# Editing a minibinder against holo-[acyl-carrier-protein] synthase

The target was holo-[acyl-carrier-protein] synthase: MSGQLVSIGTDIIECVRIAQMIEKHGEIFLQRVFTPREIQYCSSRKAATQHYAGRWAAKEAVLKVLGTGWAKGIQWTDIEVINEVSGAPTLTMHGKAAEIARERGIREVMLSISHCRGYATAFASGIT

The starting binder was: RDIEERFKIVRFEQDGIRYQALLELLPGNFLGVRVKRIGKKELKKYDVKIDSAEAFKRPVKSITLDGDIATVRFQ

Here is the predicted structure of the unmutated complex.
Amino acid sequence: MSGQLVSIGTDIIECVRIAQMIEKHGEIFLQRVFTPREIQYCSSRKAATQHYAGRWAAKEAVLKVLGTGWAKGIQWTDIEVINEVSGAPTLTMHGKAAEIARERGIREVMLSISHCRGYATAFASGIT
Amino acid sequence: RDIEERFKIVRFEQDGIRYQALLELLPGNFLGVRVKRIGKKELKKYDVKIDSAEAFKRPVKSITLDGDIATVRFQ
Repeated sequence: MSGQLVSIGTDIIECVRIAQMIEKHGEIFLQRVFTPREIQYCSSRKAATQHYAGRWAAKEAVLKVLGTGWAKGIQWTDIEVINEVSGAPTLTMHGKAAEIARERGIREVMLSISHCRGYATAFASGIT
Repeated sequence: RDIEERFKIVRFEQDGIRYQALLELLPGNFLGVRVKRIGKKELKKYDVKIDSAEAFKRPVKSITLDGDIATVRFQ
């Protein structure tokens, strides 16, 4: 059945937690969690930390949609958030995460991200 | 879940060489440990068994590298 909502996930994170990881530890942390395209986009933004925090929350929210937690074999970079020209975030899944989505019959994952100075949050839904 | 429950970054020195390590808590009481020398690009990965996930809540006391083996001690 095309278009049925079968799973949802949400997450919230304090931007300061992301800022601390970036400022103290920088590149090793960023490269573990974010793809090169995500880093390019977020680092180009005026409020870079908020955009990184939003992607962190998005990855956690999508993981909840998949229902597995950070199972062995899922990489942070398996969940990639790309912004369209309009600025709207879209989701591309790779590797183990994509495999799990297919196994669970999830054809599409829709995503919304919001952030302010203090917090970033994301909501994800799995569609068959 | 808080980022500090998943990751720790530790700087340490061994034999006059300064390192930075990213520790990641993994299922099955393992740490994924990624280590680089400060100022270099090369990254070496270690899998480190720990007694329990509760150990990861405590500050790292030390990291020791010996060939392909890393030892992580918690306070």

All structures and binding outcomes described here were computed, not measured.

## The N-terminal loop and first strand

Round 1 swapped two neighbors in the binder with p.Arg6Phe and p.Phe7Arg. Arg6, in the loop, had formed a salt bridge with target Glu60 and touched Trp70 and Trp76. Phe7, on the first strand, had nestled among target Phe29, Arg32, Val33, Trp56 and Trp76. Computed binding went down, and the model could not place the variant reliably. The swap probably cost the salt bridge while pushing a charge into a largely hydrophobic patch.

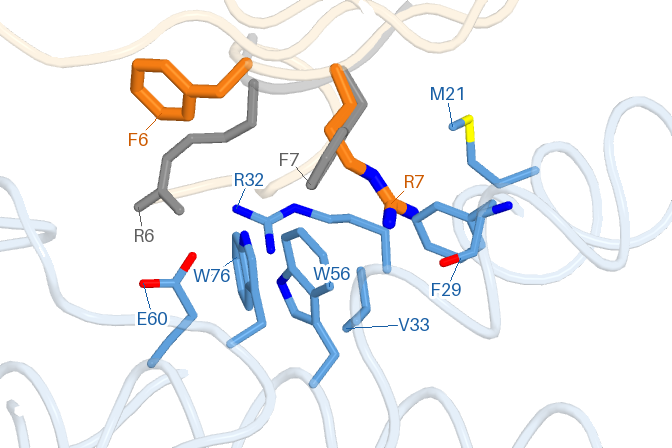
The p.Arg6Phe and p.Phe7Arg variant overlaid on the earlier pose, with old side chains gray, new ones orange and target residues, including Phe29, Trp56 and Glu60, blue. Only one of the repeated predictions is pictured each time, with dashes for its possible hydrogen bonds; the description keeps to bonds found in a majority of the models.

Round 2 replaced the same salt-bridging arginine and nestled ring using p.Arg6Trp and p.Phe7Lys. This variant also underperformed the starting design in silico. No dependable binding geometry emerged, plausibly because charge and aromatic ring again faced unsuitable partners.

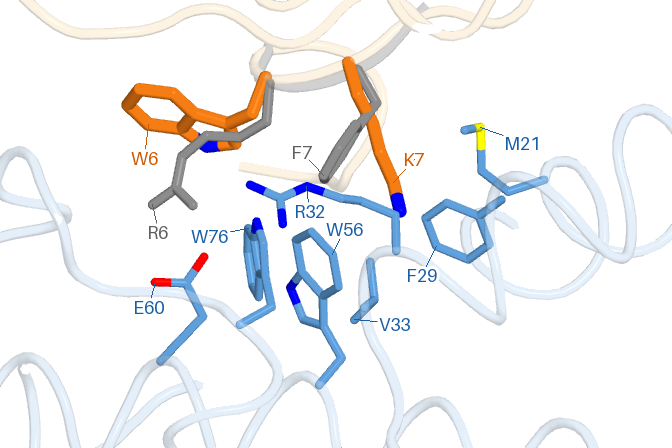
The p.Arg6Trp and p.Phe7Lys variant on the earlier pose, near target Phe29, Trp56 and Glu60.

In round 3, p.Phe7Trp alone enlarged the ring facing target Phe29 and Trp56. Predicted affinity was lower, and the binder's placement was uncertain. Tryptophan is still aromatic, so size or shape may have been the obstacle.

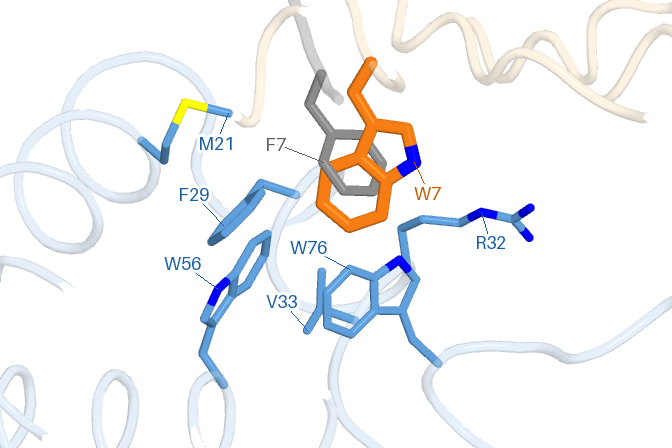
The p.Phe7Trp edit among target Phe29, Trp56 and Trp76.

## Around the target's helices

Round 4 made p.Gln20His on the binder's second strand, where glutamine had grazed target Lys24, His25 and Ile28. The variant was less likely to bind, by the model. It had no reliable pose, and such faint original contacts did not explain the decline.

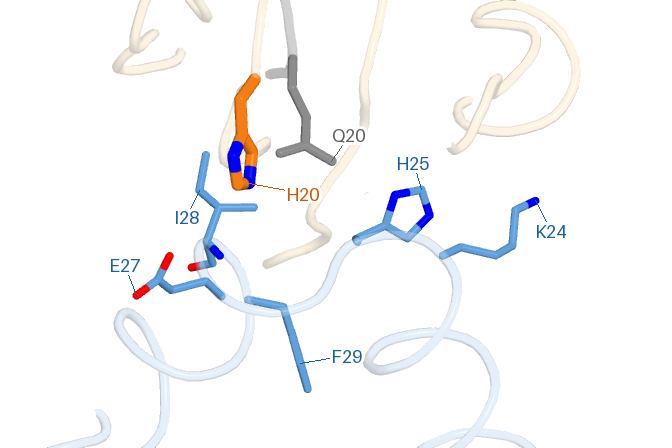
The p.Gln20His variant on the earlier pose, beside target Lys24, His25 and Ile28.

Round 5 introduced p.Ile3Gln in the binder's N-terminal loop, whose isoleucine had rested against target Arg17, Met21, Phe29 and Trp56. Computed binding went down, leaving no trustworthy complex to inspect. In this background, a polar amide may have been a poor substitute for that nonpolar contact.

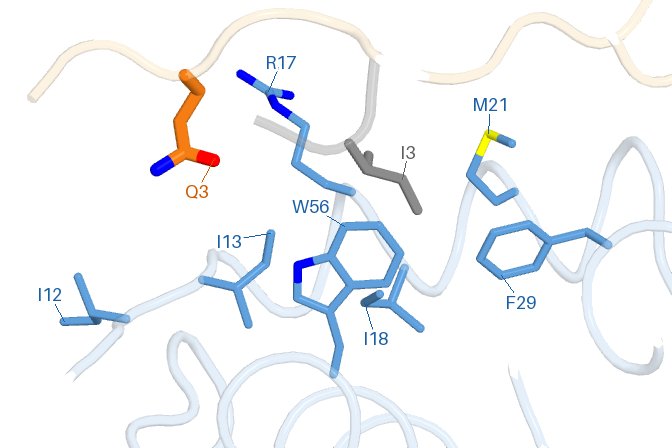
The p.Ile3Gln variant on the earlier pose, near target Arg17, Met21 and Trp56.

Round 6 reversed a charge on the third strand with p.Arg34Asp. Binder Arg34 had lain against target Arg32, positive next to positive. The variant underperformed in silico and could not be positioned with confidence. Simple charge pairing would have suggested a gain, so the contacts left this result unexplained.

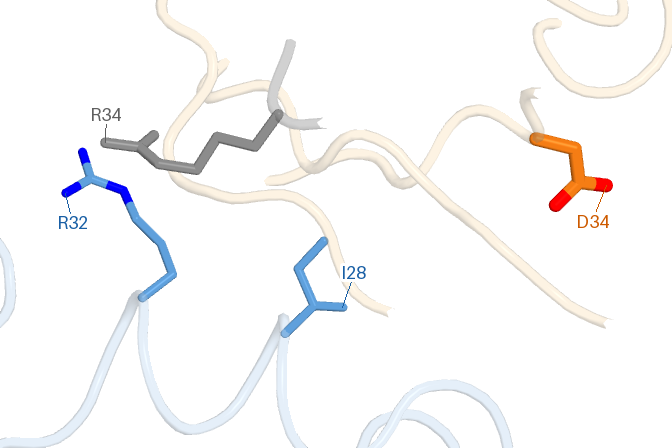
The p.Arg34Asp variant on the earlier pose, with target Ile28 and Arg32.

Round 7 combined p.Ile9Ser and p.Phe30Arg. On the binder's first strand, Ile9 had touched target Met21 and His25, while Phe30 on the third had no lasting target contact. Predicted affinity was much higher, and this variant replaced the starting design as the incumbent, the base for further edits.

Ser9 hydrogen-bonded to target His25, which also gained a contact with binder Leu22 and a bond from its backbone to binder Gln20. Binder Phe7 lost touch with target Arg32 and Val33, and the new Arg30 found no steady partner. A small hydroxyl side chain may have allowed a closer fit around the histidine, though neither edit was tested alone.

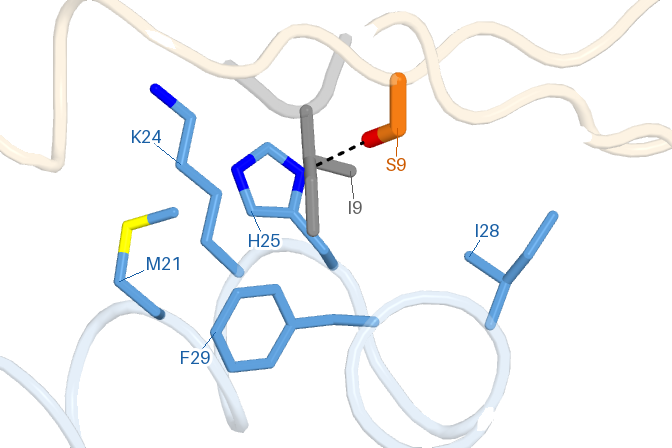
The p.Ile9Ser edit beside target Met21 and His25.

## The N-terminus and the middle of the sheet

Round 8 paired p.Ile3Val with p.Leu22Trp. Binder Ile3 had contacted target Arg17, Met21 and Trp56, while second-strand Leu22 had sat against target His25, Ile28 and Arg32. Computed binding went down sharply, with no dependable pose. Crowding by the bulky tryptophan was a plausible cause, but the shorter valine could have contributed.

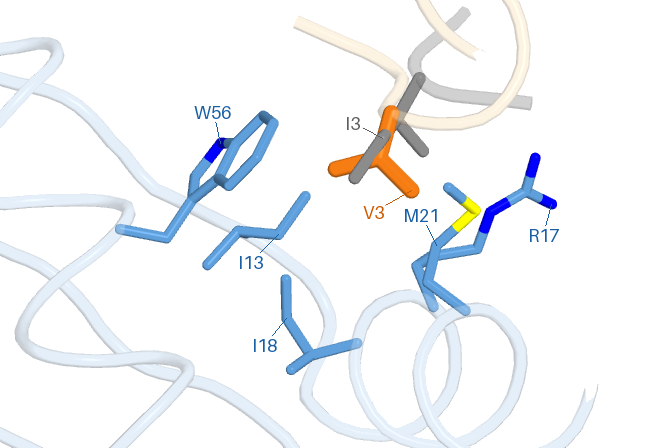
The p.Ile3Val edit near target Arg17, Met21 and Trp56.

Round 9 changed the same isoleucine with p.Ile3Asp and added p.Lys41Asn, at a binder loop residue whose backbone had hydrogen-bonded to target Gln31. Predicted affinity was about the same, and the incumbent stayed. Asn41 kept the bond, which needs no particular side chain. Asp3 made no steady contact, and binder Glu4 lost its salt bridge to target Arg17. Ile3 thus seemed dispensable in this combination, although the contacts did not show what offset the losses.

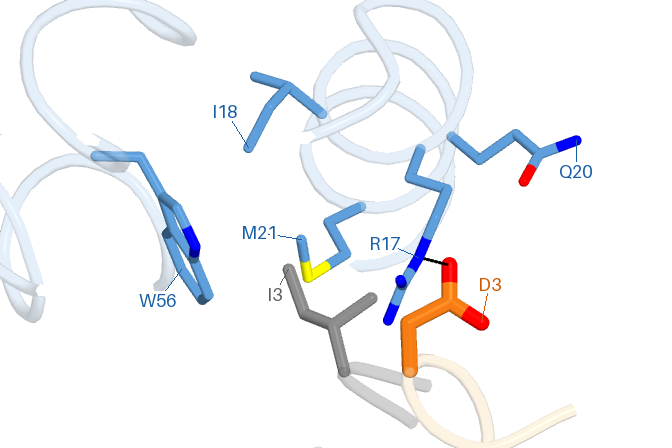
The p.Ile3Asp edit with target Arg17, Met21 and Trp56.

In round 10, p.Arg1Ser replaced the binder's first residue, which had no persistent target partner. The modelled interface deteriorated. Ser1 hydrogen-bonded to target Trp56 and, through its own backbone, to target Arg17, but other contacts vanished, including binder Ile3 with target Arg17 and binder Arg34 with target Gln75. Tethering the terminus may have disturbed the fit elsewhere.

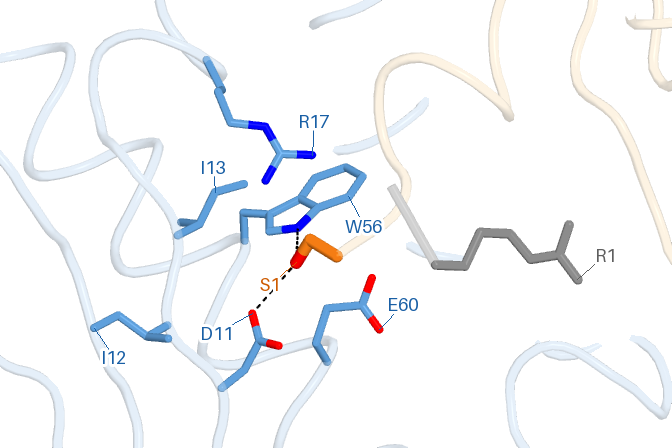
The p.Arg1Ser edit near target Arg17 and Trp56, with the old binder overlaid on the new pose.

Round 11 made p.Glu24Tyr on the second strand. The glutamate had formed a salt bridge with target Arg32 and both touched and hydrogen-bonded to target Trp76. By the model, the variant was far less likely to bind. Tyr24 merely leaned on the arginine, suggesting that a ring could not replace a carboxylate able to pair with a charge and accept a hydrogen bond.

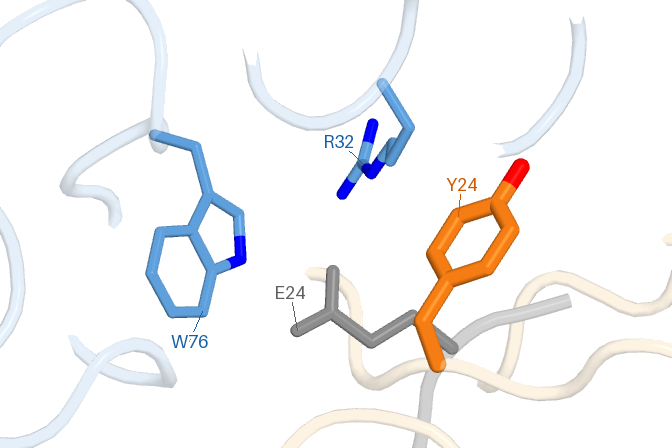
The p.Glu24Tyr edit beside target Arg32 and Trp76.

Round 12 applied p.Phe7Val to the ring that, in the incumbent, met target Met21, His25, Phe29 and Trp56. Predicted affinity was much lower. Of those residues, valine reached only His25, and binder Arg6 lost its salt bridge to target Glu60. Valine appeared too short to span this patch, just as tryptophan may have been too large for it.

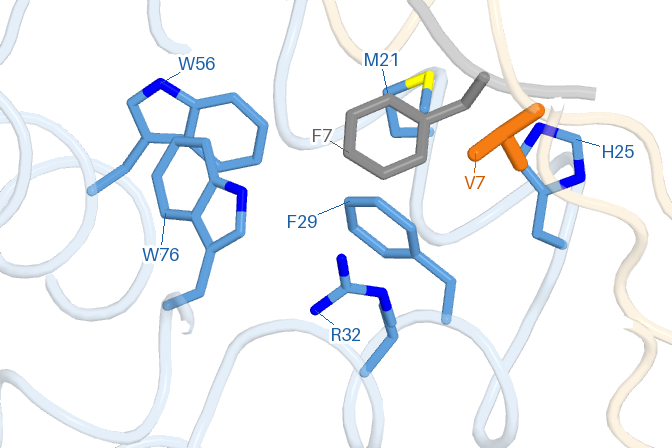
The p.Phe7Val edit among target Met21, His25, Phe29 and Trp56.

## Facing target Ile28, Gln31 and Arg32

Round 13 brought together p.Leu26Gln and p.Leu43Val. Binder Leu26, on the second strand, had brushed target Arg32, while Leu43, in a loop, had lain against target Ile28 and Gln31. The modelled interface deteriorated greatly. Gln26 had no steady contact, Val43 only skimmed target Gln31, and binder Lys36 lost its salt bridge to target Glu27. Reduced nonpolar contact was a likely cause, but this round could not separate the edits.

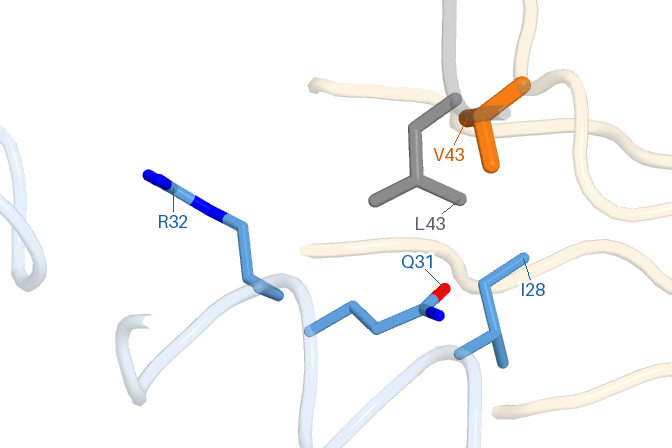
The p.Leu43Val edit of the paired variant, near target Ile28, Gln31 and Arg32.

Round 14 tested p.Leu43Val alone, shortening the leucine that met target Ile28 and Gln31. Computed binding again went down steeply, so this edit sufficed for a large loss. Val43 made no lasting contact, and binder Gln20 also slipped off target Ile28. Leucine's extra carbon probably supplied the reach needed to meet the helix.

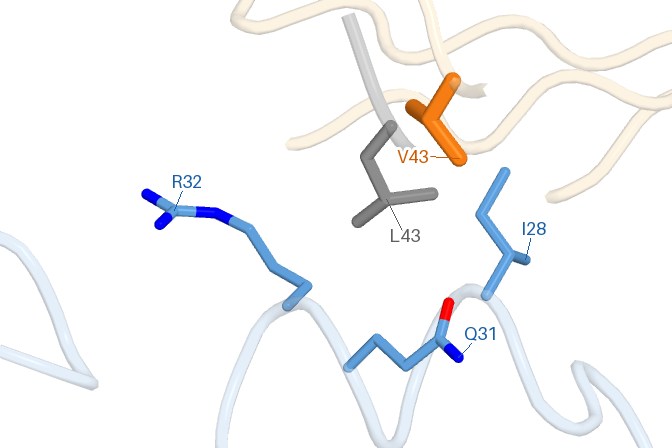
The lone p.Leu43Val edit near target Ile28, Gln31 and Arg32.

Round 15 made p.Arg34Ala. In the incumbent, this arginine had touched target Ile28 and Arg32 and hydrogen-bonded to target Gln75. The variant outperformed the incumbent in silico and took its place. Ala34 made only glancing contacts, while binder Leu22 reached target Phe29 and binder Arg30 bonded to the backbone of target Trp70.

Removing bulk and positive charge beside target Arg32 may have let the sheet settle. Since aspartate had lowered predicted affinity here, albeit in the starting background, charge relief alone seemed an incomplete explanation. Alanine's nonpolar character may also have suited nearby target Ile28.

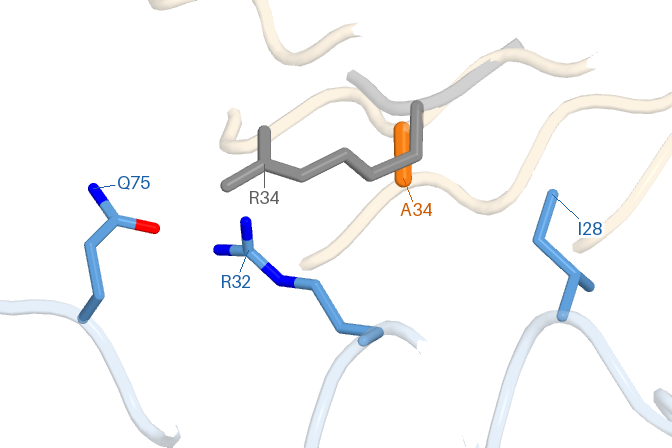
The p.Arg34Ala edit with target Ile28, Arg32 and Gln75.

## From the target's Trp70 loop across to His25

Round 16 combined p.Leu26Met and p.Gly32Lys. Binder Leu26 had come to rest on target Trp70, and third-strand Gly32 had lightly touched target Arg32. Predicted affinity was lower. Met26 kept the tryptophan contact and Lys32 grazed target Arg32 and Gln75, but binder Arg30 lost its bond to target Trp70. Returning a positive charge to this area may have hurt, though the methionine could not be ruled out.

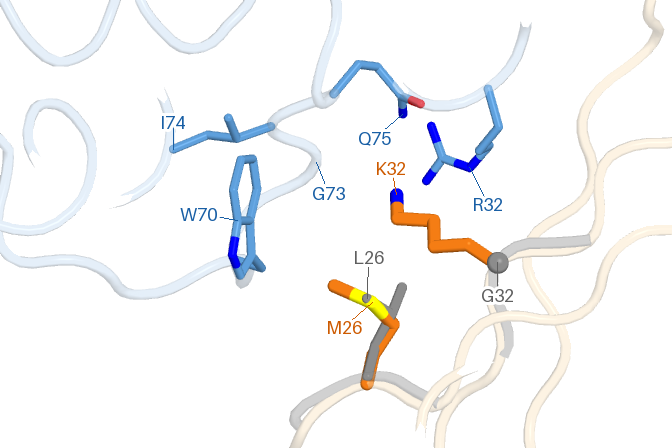
The p.Leu26Met and p.Gly32Lys edits near target Arg32, Trp70 and Gln75.

Round 17 shortened two binder side chains with p.Glu24Asp and p.Arg30Asn. Glu24 had engaged target Arg32 and Trp76, while Arg30 had bonded to target Trp70 and lain along Lys72. The variant underperformed in silico. Asp24 retained the salt bridge and hydrogen bond but no longer pressed against target Trp76, and Asn30 had no steady contact. Lost reach at either position could have been responsible.

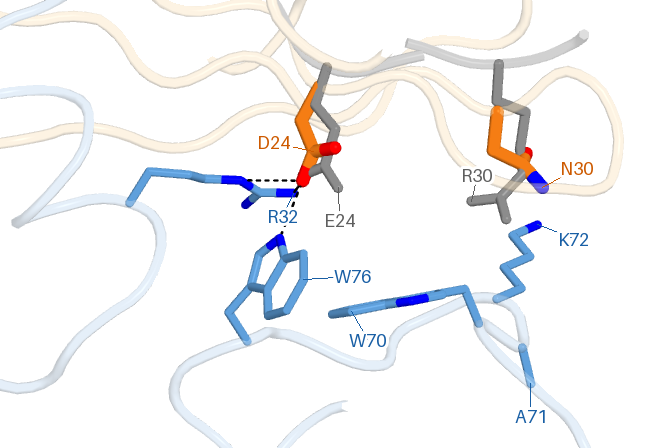
The p.Glu24Asp and p.Arg30Asn edits with target Arg32, Trp70, Lys72 and Trp76.

Round 18 put two rings on the second strand with p.Ala21Phe and p.Leu22Tyr. Ala21 had just reached target Ile28, whereas Leu22 had fitted among target His25, Ile28, Phe29 and Arg32. Computed binding went far down. Both new residues kept those partners, but binder Phe7 lost target His25 and Phe29. The added bulk may have displaced that neighboring ring.

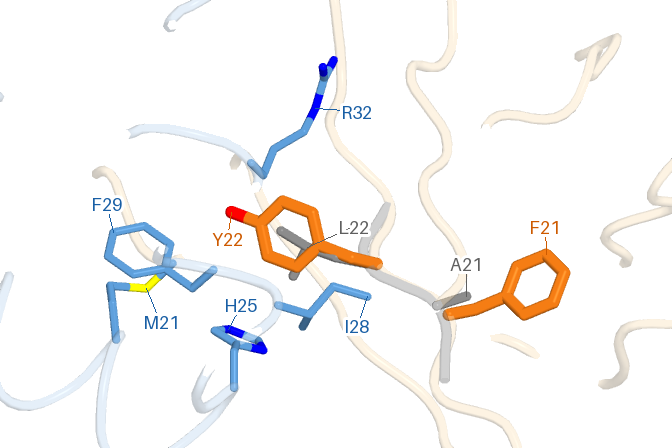
The p.Ala21Phe and p.Leu22Tyr edits among target His25, Ile28, Phe29 and Arg32.

Round 19 made p.Lys8Gln on the first strand, where lysine had brushed target His25. The modelled interface was essentially unchanged, and the edit was not kept. Glutamine made the same faint contact, suggesting that this side chain contributed little.

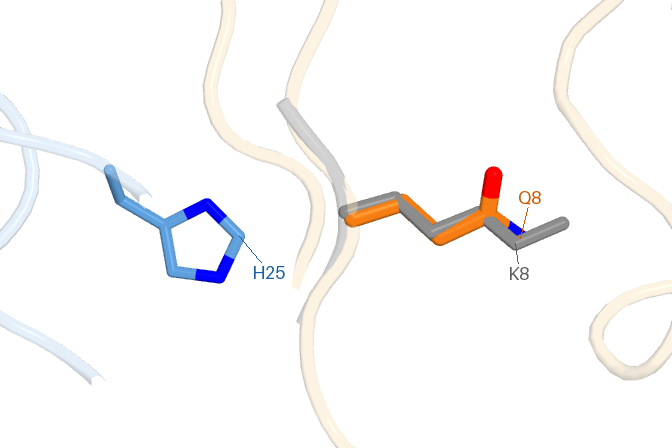
The p.Lys8Gln edit beside target His25.

## The whole interface

The best design overall came from round 15 and carried p.Ile9Ser, p.Phe30Arg and p.Arg34Ala. Its predicted affinity was far higher than the starting design's, and its interface was modelled with confidence.

Its sequence was: RDIEERFKSVRFEQDGIRYQALLELLPGNRLGVAVKRIGKKELKKYDVKIDSAEAFKRPVKSITLDGDIATVRFQ

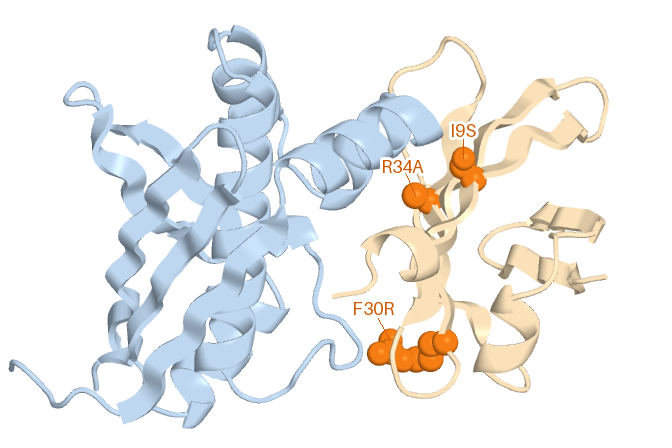
The final complex, with the target pale blue, the binder pale orange and side chains that differ from the start as orange spheres.

The predictions favored a hydrophobic center of closely matched sizes: binder Phe7 against target Met21, His25, Phe29 and Trp56, with binder Leu22 and Leu43 around target Ile28. Both a larger and a smaller side chain at binder position 7 lowered computed binding, as did shortening Leu43. So did paired edits that included a positive charge at position 7 or an aromatic ring at 22.

Around that center, the favored design offered complementary polar groups: binder Glu24 for target Arg32 and Trp76, binder Arg6 for target Glu60, and binder Lys36 for target Glu27. It also had a small hydrogen-bonding residue at position 9 for target His25 and a long arginine at 30 for the target's Trp70 loop. Binder position 8 appeared more forgiving, as did 3 and 41 in one combination. Next to target Arg32, the predictions favored keeping the glutamate at binder position 24, using a small neutral residue at 34, and avoiding extra bulk or positive charge.